The target was a peptidyl-prolyl cis-trans isomerase from Sorghum bicolor, an enzyme of the kind that interconverts the cis and trans forms of peptide bonds preceding proline.

Target sequence: MAVNPRVFLDITIGGIQQDRVEIDLYRDEVPLVAENFRILCTKDRPVSFKDSIFPYIIRDLVCQGGNLKERDGTRFGTIYGDKFPDVEMSGRRHRPFDLITAHAVPKIPRKHTGPYPYTCGSQFFICFKAAPIFDDQHVVFGTVATGRKTVLNMSAAGSCSGIPTQVVKVVDCGQIW

Starting 63-residue minibinder: MSEEEIREYVRALKHLYAIVYKSPNFNEEKVREFLRKAEGWLIEEQGFSDEDYELLFEFMLEN

The target's site had a largely hydrophobic floor, with Tyr56, Ile58, Leu61, Gln64 and Phe125 on strands and Ile133 and Phe134 on a helix. Loops bearing His103, Ala104, Lys129, His138, Cys160 and Ser161 formed the rim, and the binder lay against it with two helices. Below, residues numbered up to 45 are the binder's, and those from 56 upward are the target's.

All structures and outcomes here were computed, and binding was never measured. Each variant was built on and compared with the reference, the best design up to that point.

## Variant 1: Tyr9Ile, Val20Gln, Lys37Trp

In the first helix, Tyr9 rested on Cys160, while Val20 touched Phe125 and His138 and hydrogen-bonded to Ala104, backbone to backbone. In the second, Lys37 met Ile133 and bonded to Gln137. The modelled interface deteriorated sharply, leaving no reliable pose. A polar glutamine may have been costly among aromatic rings, but it was not tested separately.

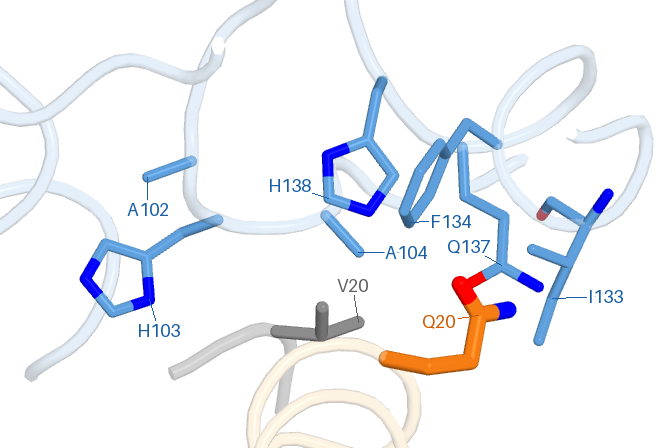
Val20Gln near Ala104, Phe134 and His138, with the old side chain gray, the new one orange and target residues blue. These views use one predicted model apiece and draw its polar contacts as dashes; the discussion ignores those that don't recur across predictions.

## Variant 2: Val20Ile

Val20, lying against Phe125 and His138, was lengthened by one carbon. Predicted binding improved, and this became the reference. Isoleucine kept the backbone bond and also packed against Ala104, probably filling space that valine left empty.

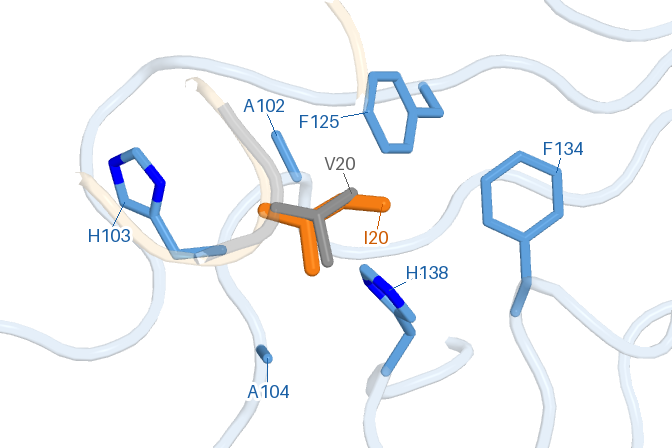
Val20Ile with target Ala104, Phe125 and His138.

## Variant 3: Ile20Leu, Tyr21Asn, Phe34Trp

Ile20 and Tyr21 both touched Ala104, and Phe34 in the second helix touched Ile133. The variant came out behind in the prediction. Leu20 reached Phe134 but lost Ala104 and His138, Asn21 only grazed Gln137, and Trp34 stayed on Ile133. Backbone bonds to Ser161, His103 and Ala104 disappeared, suggesting a less well seated first helix.

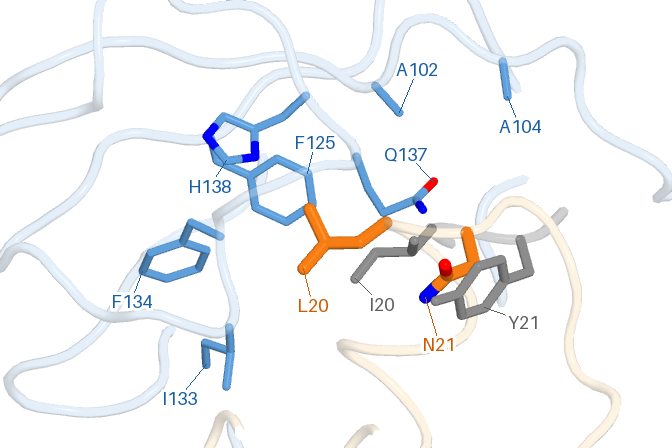
Ile20Leu and Tyr21Asn near target Ala104, Phe134 and Gln137.

## Variant 4: Ile19Tyr

Ile19 nestled among Gln64, Ala102 and Phe125, its backbone bonded to His103. The mutation was predicted to be severely damaging. Tyrosine added hydrogen bonds to Gln64 and Gln123, but Ile20 lost Phe125 and Tyr21 lost Ala104. The ring was probably too bulky to fit without disturbing its neighbours.

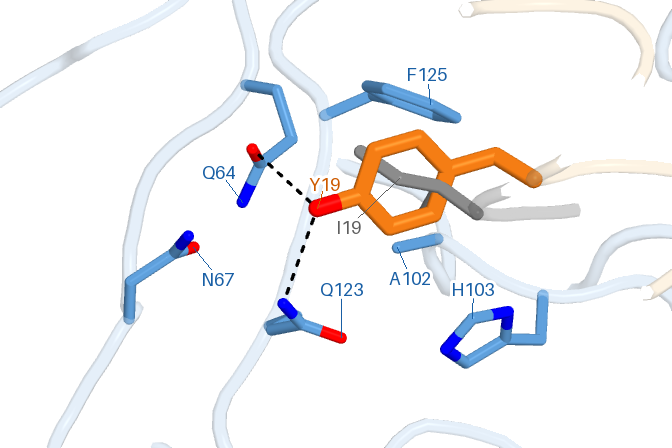
Ile19Tyr with target Gln64, His103, Gln123 and Phe125.

## Variant 5: Arg11Lys, Ile20Val, Lys22Gln

Arg11 brushed Ser161, Ile20 packed against Ala104, Phe125 and His138, and Lys22, in the loop, lay on His103 and bonded to the Tyr118 backbone. This was expected to be a weaker binder. Lys11 changed little and Gln22 bonded to His103, but Ile19 lost its own bond there. Val20 gave up the Ala104 packing, and undoing variant 2 plausibly explained some of the loss.

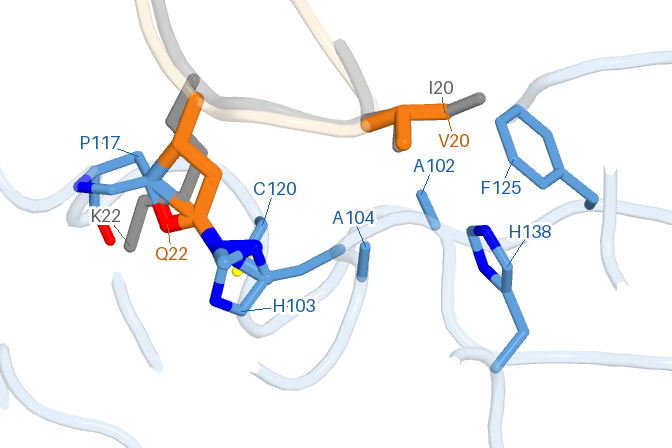
Ile20Val and Lys22Gln near target His103, Ala104 and Pro117.

## Variant 6: His15Phe, Ile19Phe, Phe34Tyr

His15 leaned on Tyr56, Ile19 on Gln64, Ala102 and Phe125, and Phe34 on Ile133. Predicted binding was greatly reduced. Phe15 added Gln64, Phe19 added Gln123 and Tyr34 kept Ile133, yet Ile20 lost Phe125 and its bond to Ala104. The resemblance to variant 4 pointed to the ring at 19, without isolating it.

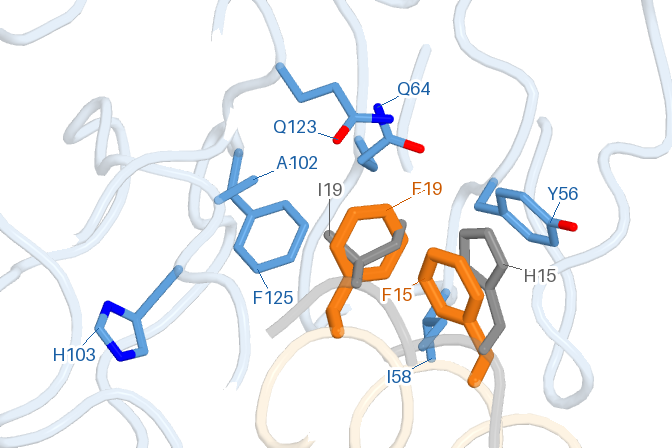
Ile19Phe and His15Phe with target Tyr56, Gln64 and Phe125.

## Variant 7: Glu45Tyr

Glu45, in the second helix, formed a salt bridge with Lys129. Its replacement was predicted to be tolerated, with no clear gain, so the reference stayed. Tyrosine packed against the lysine instead, suggesting that the charge pair was dispensable.

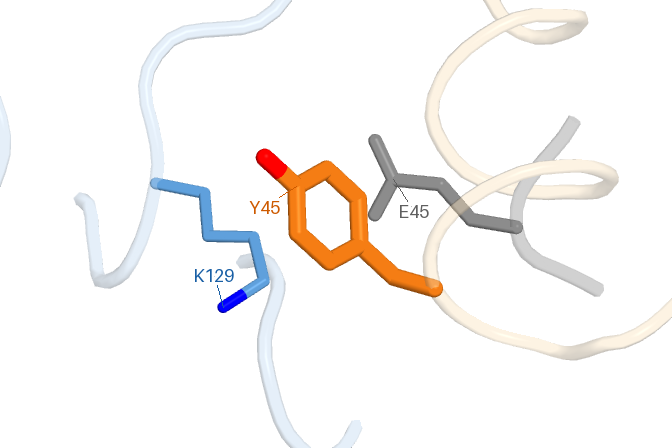
Glu45Tyr beside target Lys129.

## Variant 8: Ile19Ser

A small polar residue replaced the isoleucine that touched Gln64, Ala102 and Phe125. The modelled interface deteriorated. Serine hydrogen-bonded to Gln64 but lost the packing and the backbone bond to His103. The pocket apparently needed filling, though not with a ring.

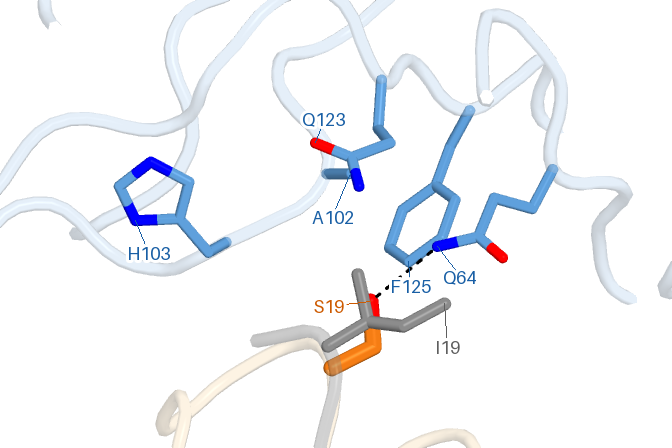
Ile19Ser among target Gln64, Ala102 and Phe125.

## Variant 9: Ala38Phe

Ala38, in the second helix, scarcely reached Ile133. With phenylalanine there, the design came out behind in the prediction. The ring packed against Leu61 and Ile133, so the contacts alone did not explain the loss.

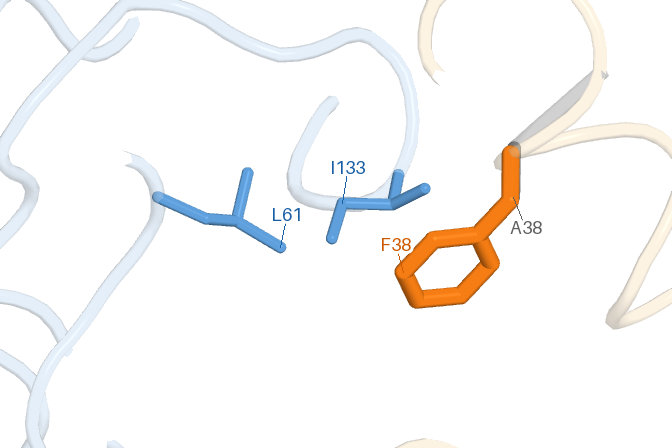
Ala38Phe with target Leu61 and Ile133.

## Variant 10: Ile20Tyr

Ile20 sat against Ala104, Phe125 and His138, its backbone bonded to Ala104. Tyrosine was predicted to be advantageous and was carried into the new reference. The binder shifted, and Tyr20 lay on Ile133 and Gln137 and hydrogen-bonded to the Asp135 backbone. This new anchorage seemingly outweighed lost contacts with Gln64, His103 and Ala104.

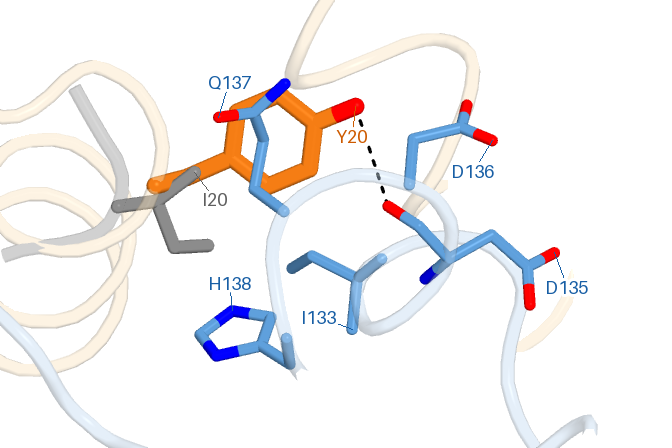
Ile20Tyr near target Ile133, Asp135 and Gln137, with the old binder laid onto the new pose.

## Variant 11: Tyr21Phe

Tyr21 had no consistent target contact in this pose. Removing its hydroxyl gave what was expected to be a much weaker binder. Phe21 made no lasting contact either, but the binder moved and Tyr20 lost Ile133 and its bond to Asp135. The contacts did not reveal why so small a change moved it.

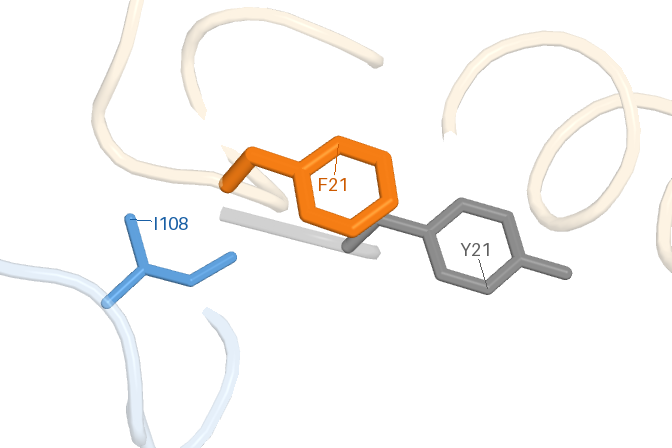
Tyr21Phe with target Ile108.

## Variant 12: Ala12Gly

Ala12, in the first helix, packed against Ile58 and Ser161 and shared a backbone hydrogen bond with the latter. Predicted binding was reduced. Glycine kept the bond but not the packing, and Tyr20 lost its bond to Asp135. In this pose the methyl group probably helped seat the helix.

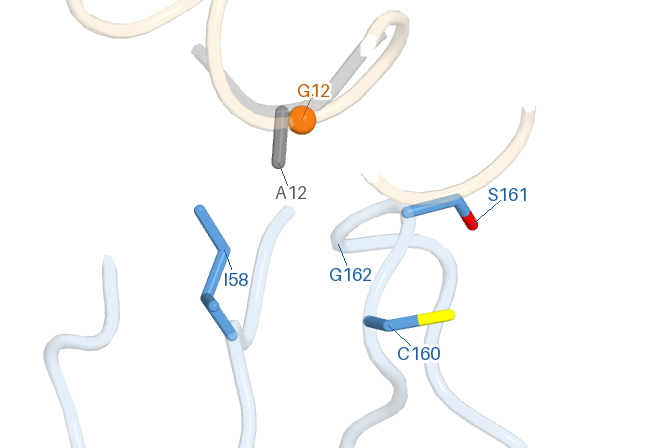
Ala12Gly near target Ile58 and Ser161.

## Variant 13: Arg11Asn, Ala12Gly, Lys37Arg

Arg11 lay on Ser161, Ala12 on Ile58 and Ser161, and Lys37 on Pro132 and Ile133, with a salt bridge to Asp136. The variant came out far behind in the prediction. Arg37 traded the salt bridge for bonds to the target backbone, packing on Ser161 thinned, and Tyr20 lost Asp135 as the pose shifted. Either of the other mutations may have compounded the cost of glycine.

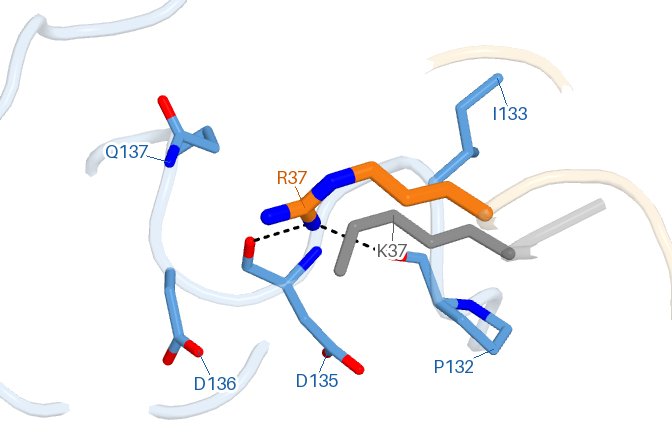
Lys37Arg with target Pro132, Ile133, Asp135 and Asp136.

## Variant 14: Ala12Gly, Tyr20Ile, Ala38Met

Ala12 touched Ile58 and Ser161, Tyr20 held Ile133, Gln137 and Asp135, and Ala38 was only just within reach of Ile133. The modelled interface improved, and all three mutations entered the reference.

The binder settled into another pose, with the backbones of Gly12 and Leu16 hydrogen-bonded to Tyr56. Ile20 regained its bond to Ala104 and packed against Ala104, Phe125, Phe134 and His138, while Met38 covered Ile133. Glycine had been unfavourable alone, and isoleucine had trailed tyrosine, so the gain probably depended on the combination. The missing methyl may have let the helix approach Tyr56, but Met38 was never tested alone.

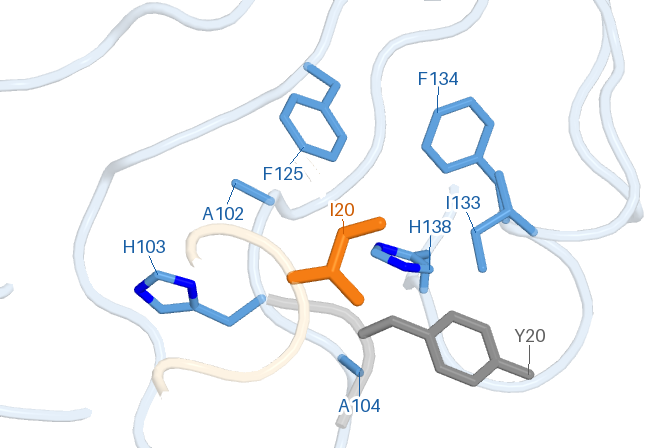
Tyr20Ile among target Ala104, Phe125, Phe134 and His138.

## Variant 15: Tyr9Arg, Ile19Arg, Ile20Met

Tyr9 touched Cys160, Ile19 touched Tyr56, Gln64 and Phe125, and Ile20 filled the space between Ala104 and the aromatic floor. Together the mutations were predicted to be damaging. Arg9 stayed on Cys160, and Met20 kept most contacts. Arg19 bonded to Gln64 but lost Phe125 and His103, making a charge in this pocket a plausible cause.

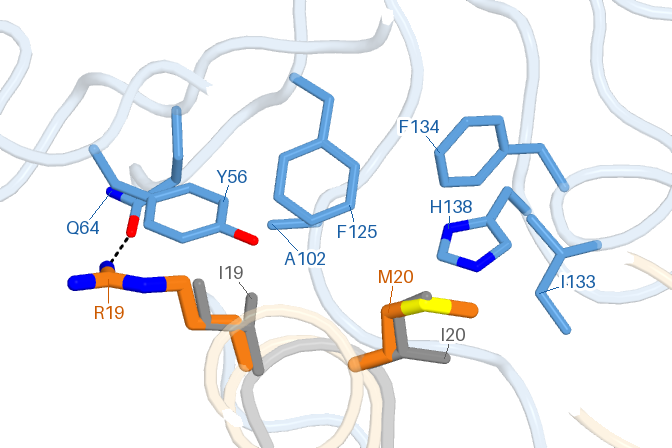
Ile20Met and Ile19Arg near target Tyr56, Gln64 and Phe125.

## Variant 16: Tyr9Ile

Tyr9 rested on Cys160 at the rim. The isoleucine variant was expected to be a weaker binder. It still touched Cys160, perhaps covering it less well than a flat ring, and Glu45 now lay close to the like-charged Asp60.

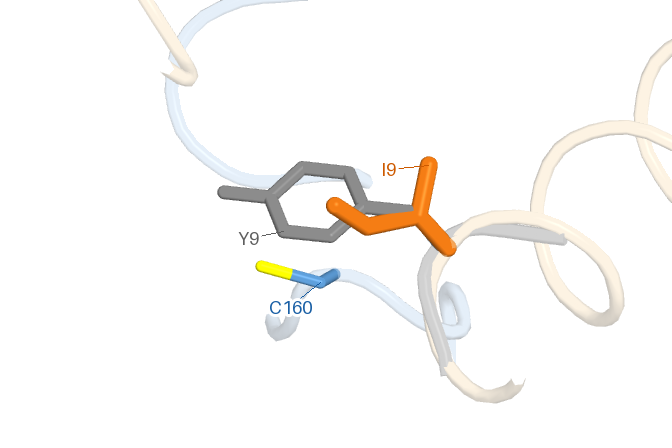
Tyr9Ile beside target Cys160.

## Variant 17: Leu16Pro, Ile20Val, Met38Phe

Leu16 packed against Tyr56, Ile58 and Phe125, with a backbone bond to Tyr56. Ile20 spanned Ala104 to Phe134, and Met38 touched Ile133. Predicted binding was drastically reduced, and no dependable pose emerged. Proline lacks the amide hydrogen a helix needs, making it the likeliest cause, although Val20 and Phe38 had each been less favourable earlier.

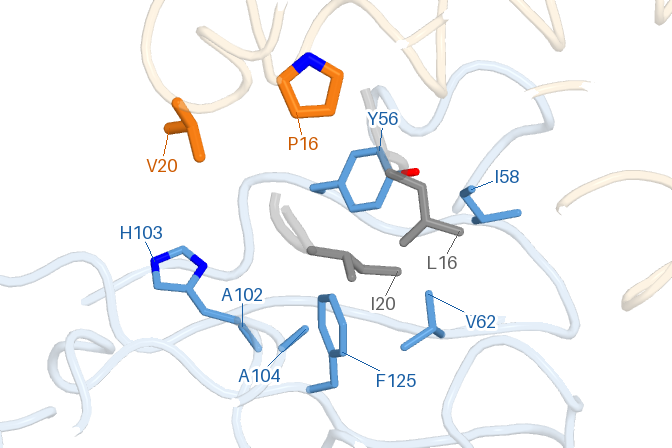
Ile20Val and Leu16Pro near target Tyr56, Ile58 and Phe125, with the variant laid onto the earlier design's pose.

## Variant 18: Ala18Glu, Tyr21Phe, Glu45Tyr

Ala18 had no regular target contact, Tyr21 touched Ala104, and Glu45 paired with Lys129. Predicted binding was essentially unchanged, and the reference stood. Glu18 remained clear of the target, Phe21 touched Ala104 and Ile133, and Tyr45 lay on Lys129. The contrast with variant 11 suggested that the cost of Phe21 depended on the pose or the accompanying residues.

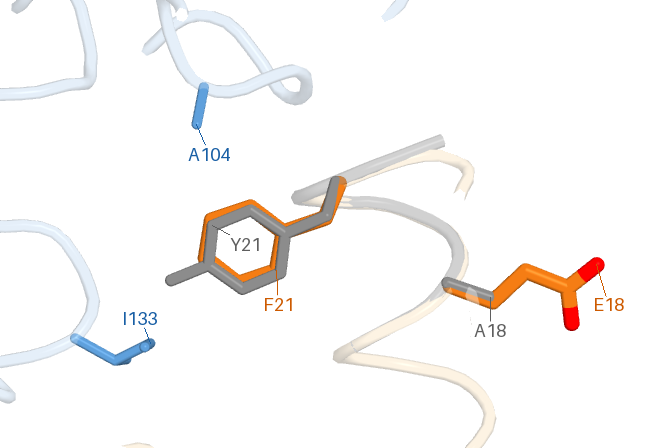
Tyr21Phe and Ala18Glu with target Ala104 and Ile133.

## The final design

Variant 14 was the best overall, differing from the start by Ala12Gly, Val20Ile and Ala38Met. It came out far ahead of the starting design in the prediction, with a confidently modelled interface.

Final sequence: MSEEEIREYVRGLKHLYAIIYKSPNFNEEKVREFLRKMEGWLIEEQGFSDEDYELLFEFMLEN

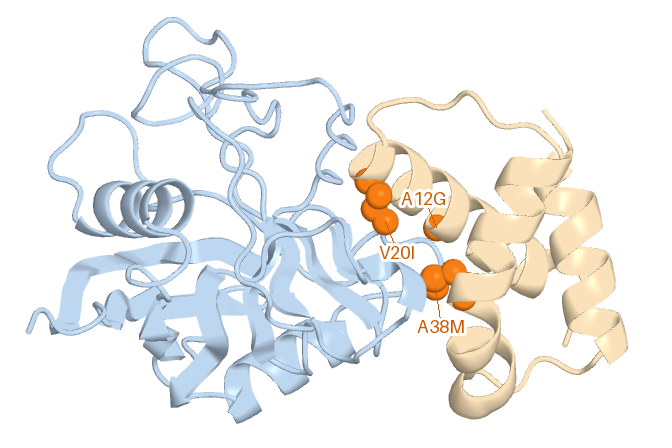
The final complex, with the target pale blue, the binder pale orange and side chains that differ from the start as orange spheres.

## What the target wants

The predictions favoured a first helix that laid aliphatic side chains on the aromatic floor and made backbone bonds to Tyr56, His103 and Ala104. Leu16, Ile19 and Ile20 formed its core. Position 19 did best with isoleucine, while position 20 preferred isoleucine to valine and also accepted tyrosine in a different pose. At the rim, Tyr9 was preferred to isoleucine, and Gly12 was favoured only alongside Ile20 and Met38.

In the second helix, the favoured design covered Ile133 with Phe34, Lys37 and Met38, and Ile58 and Leu61 with Trp41. Position 45 took glutamate or tyrosine about equally well. The predictions argued against rings or polar residues at 19, phenylalanine at 38 and, less directly, proline at 16. Extra contacts were of little use when they cost the first helix its seat.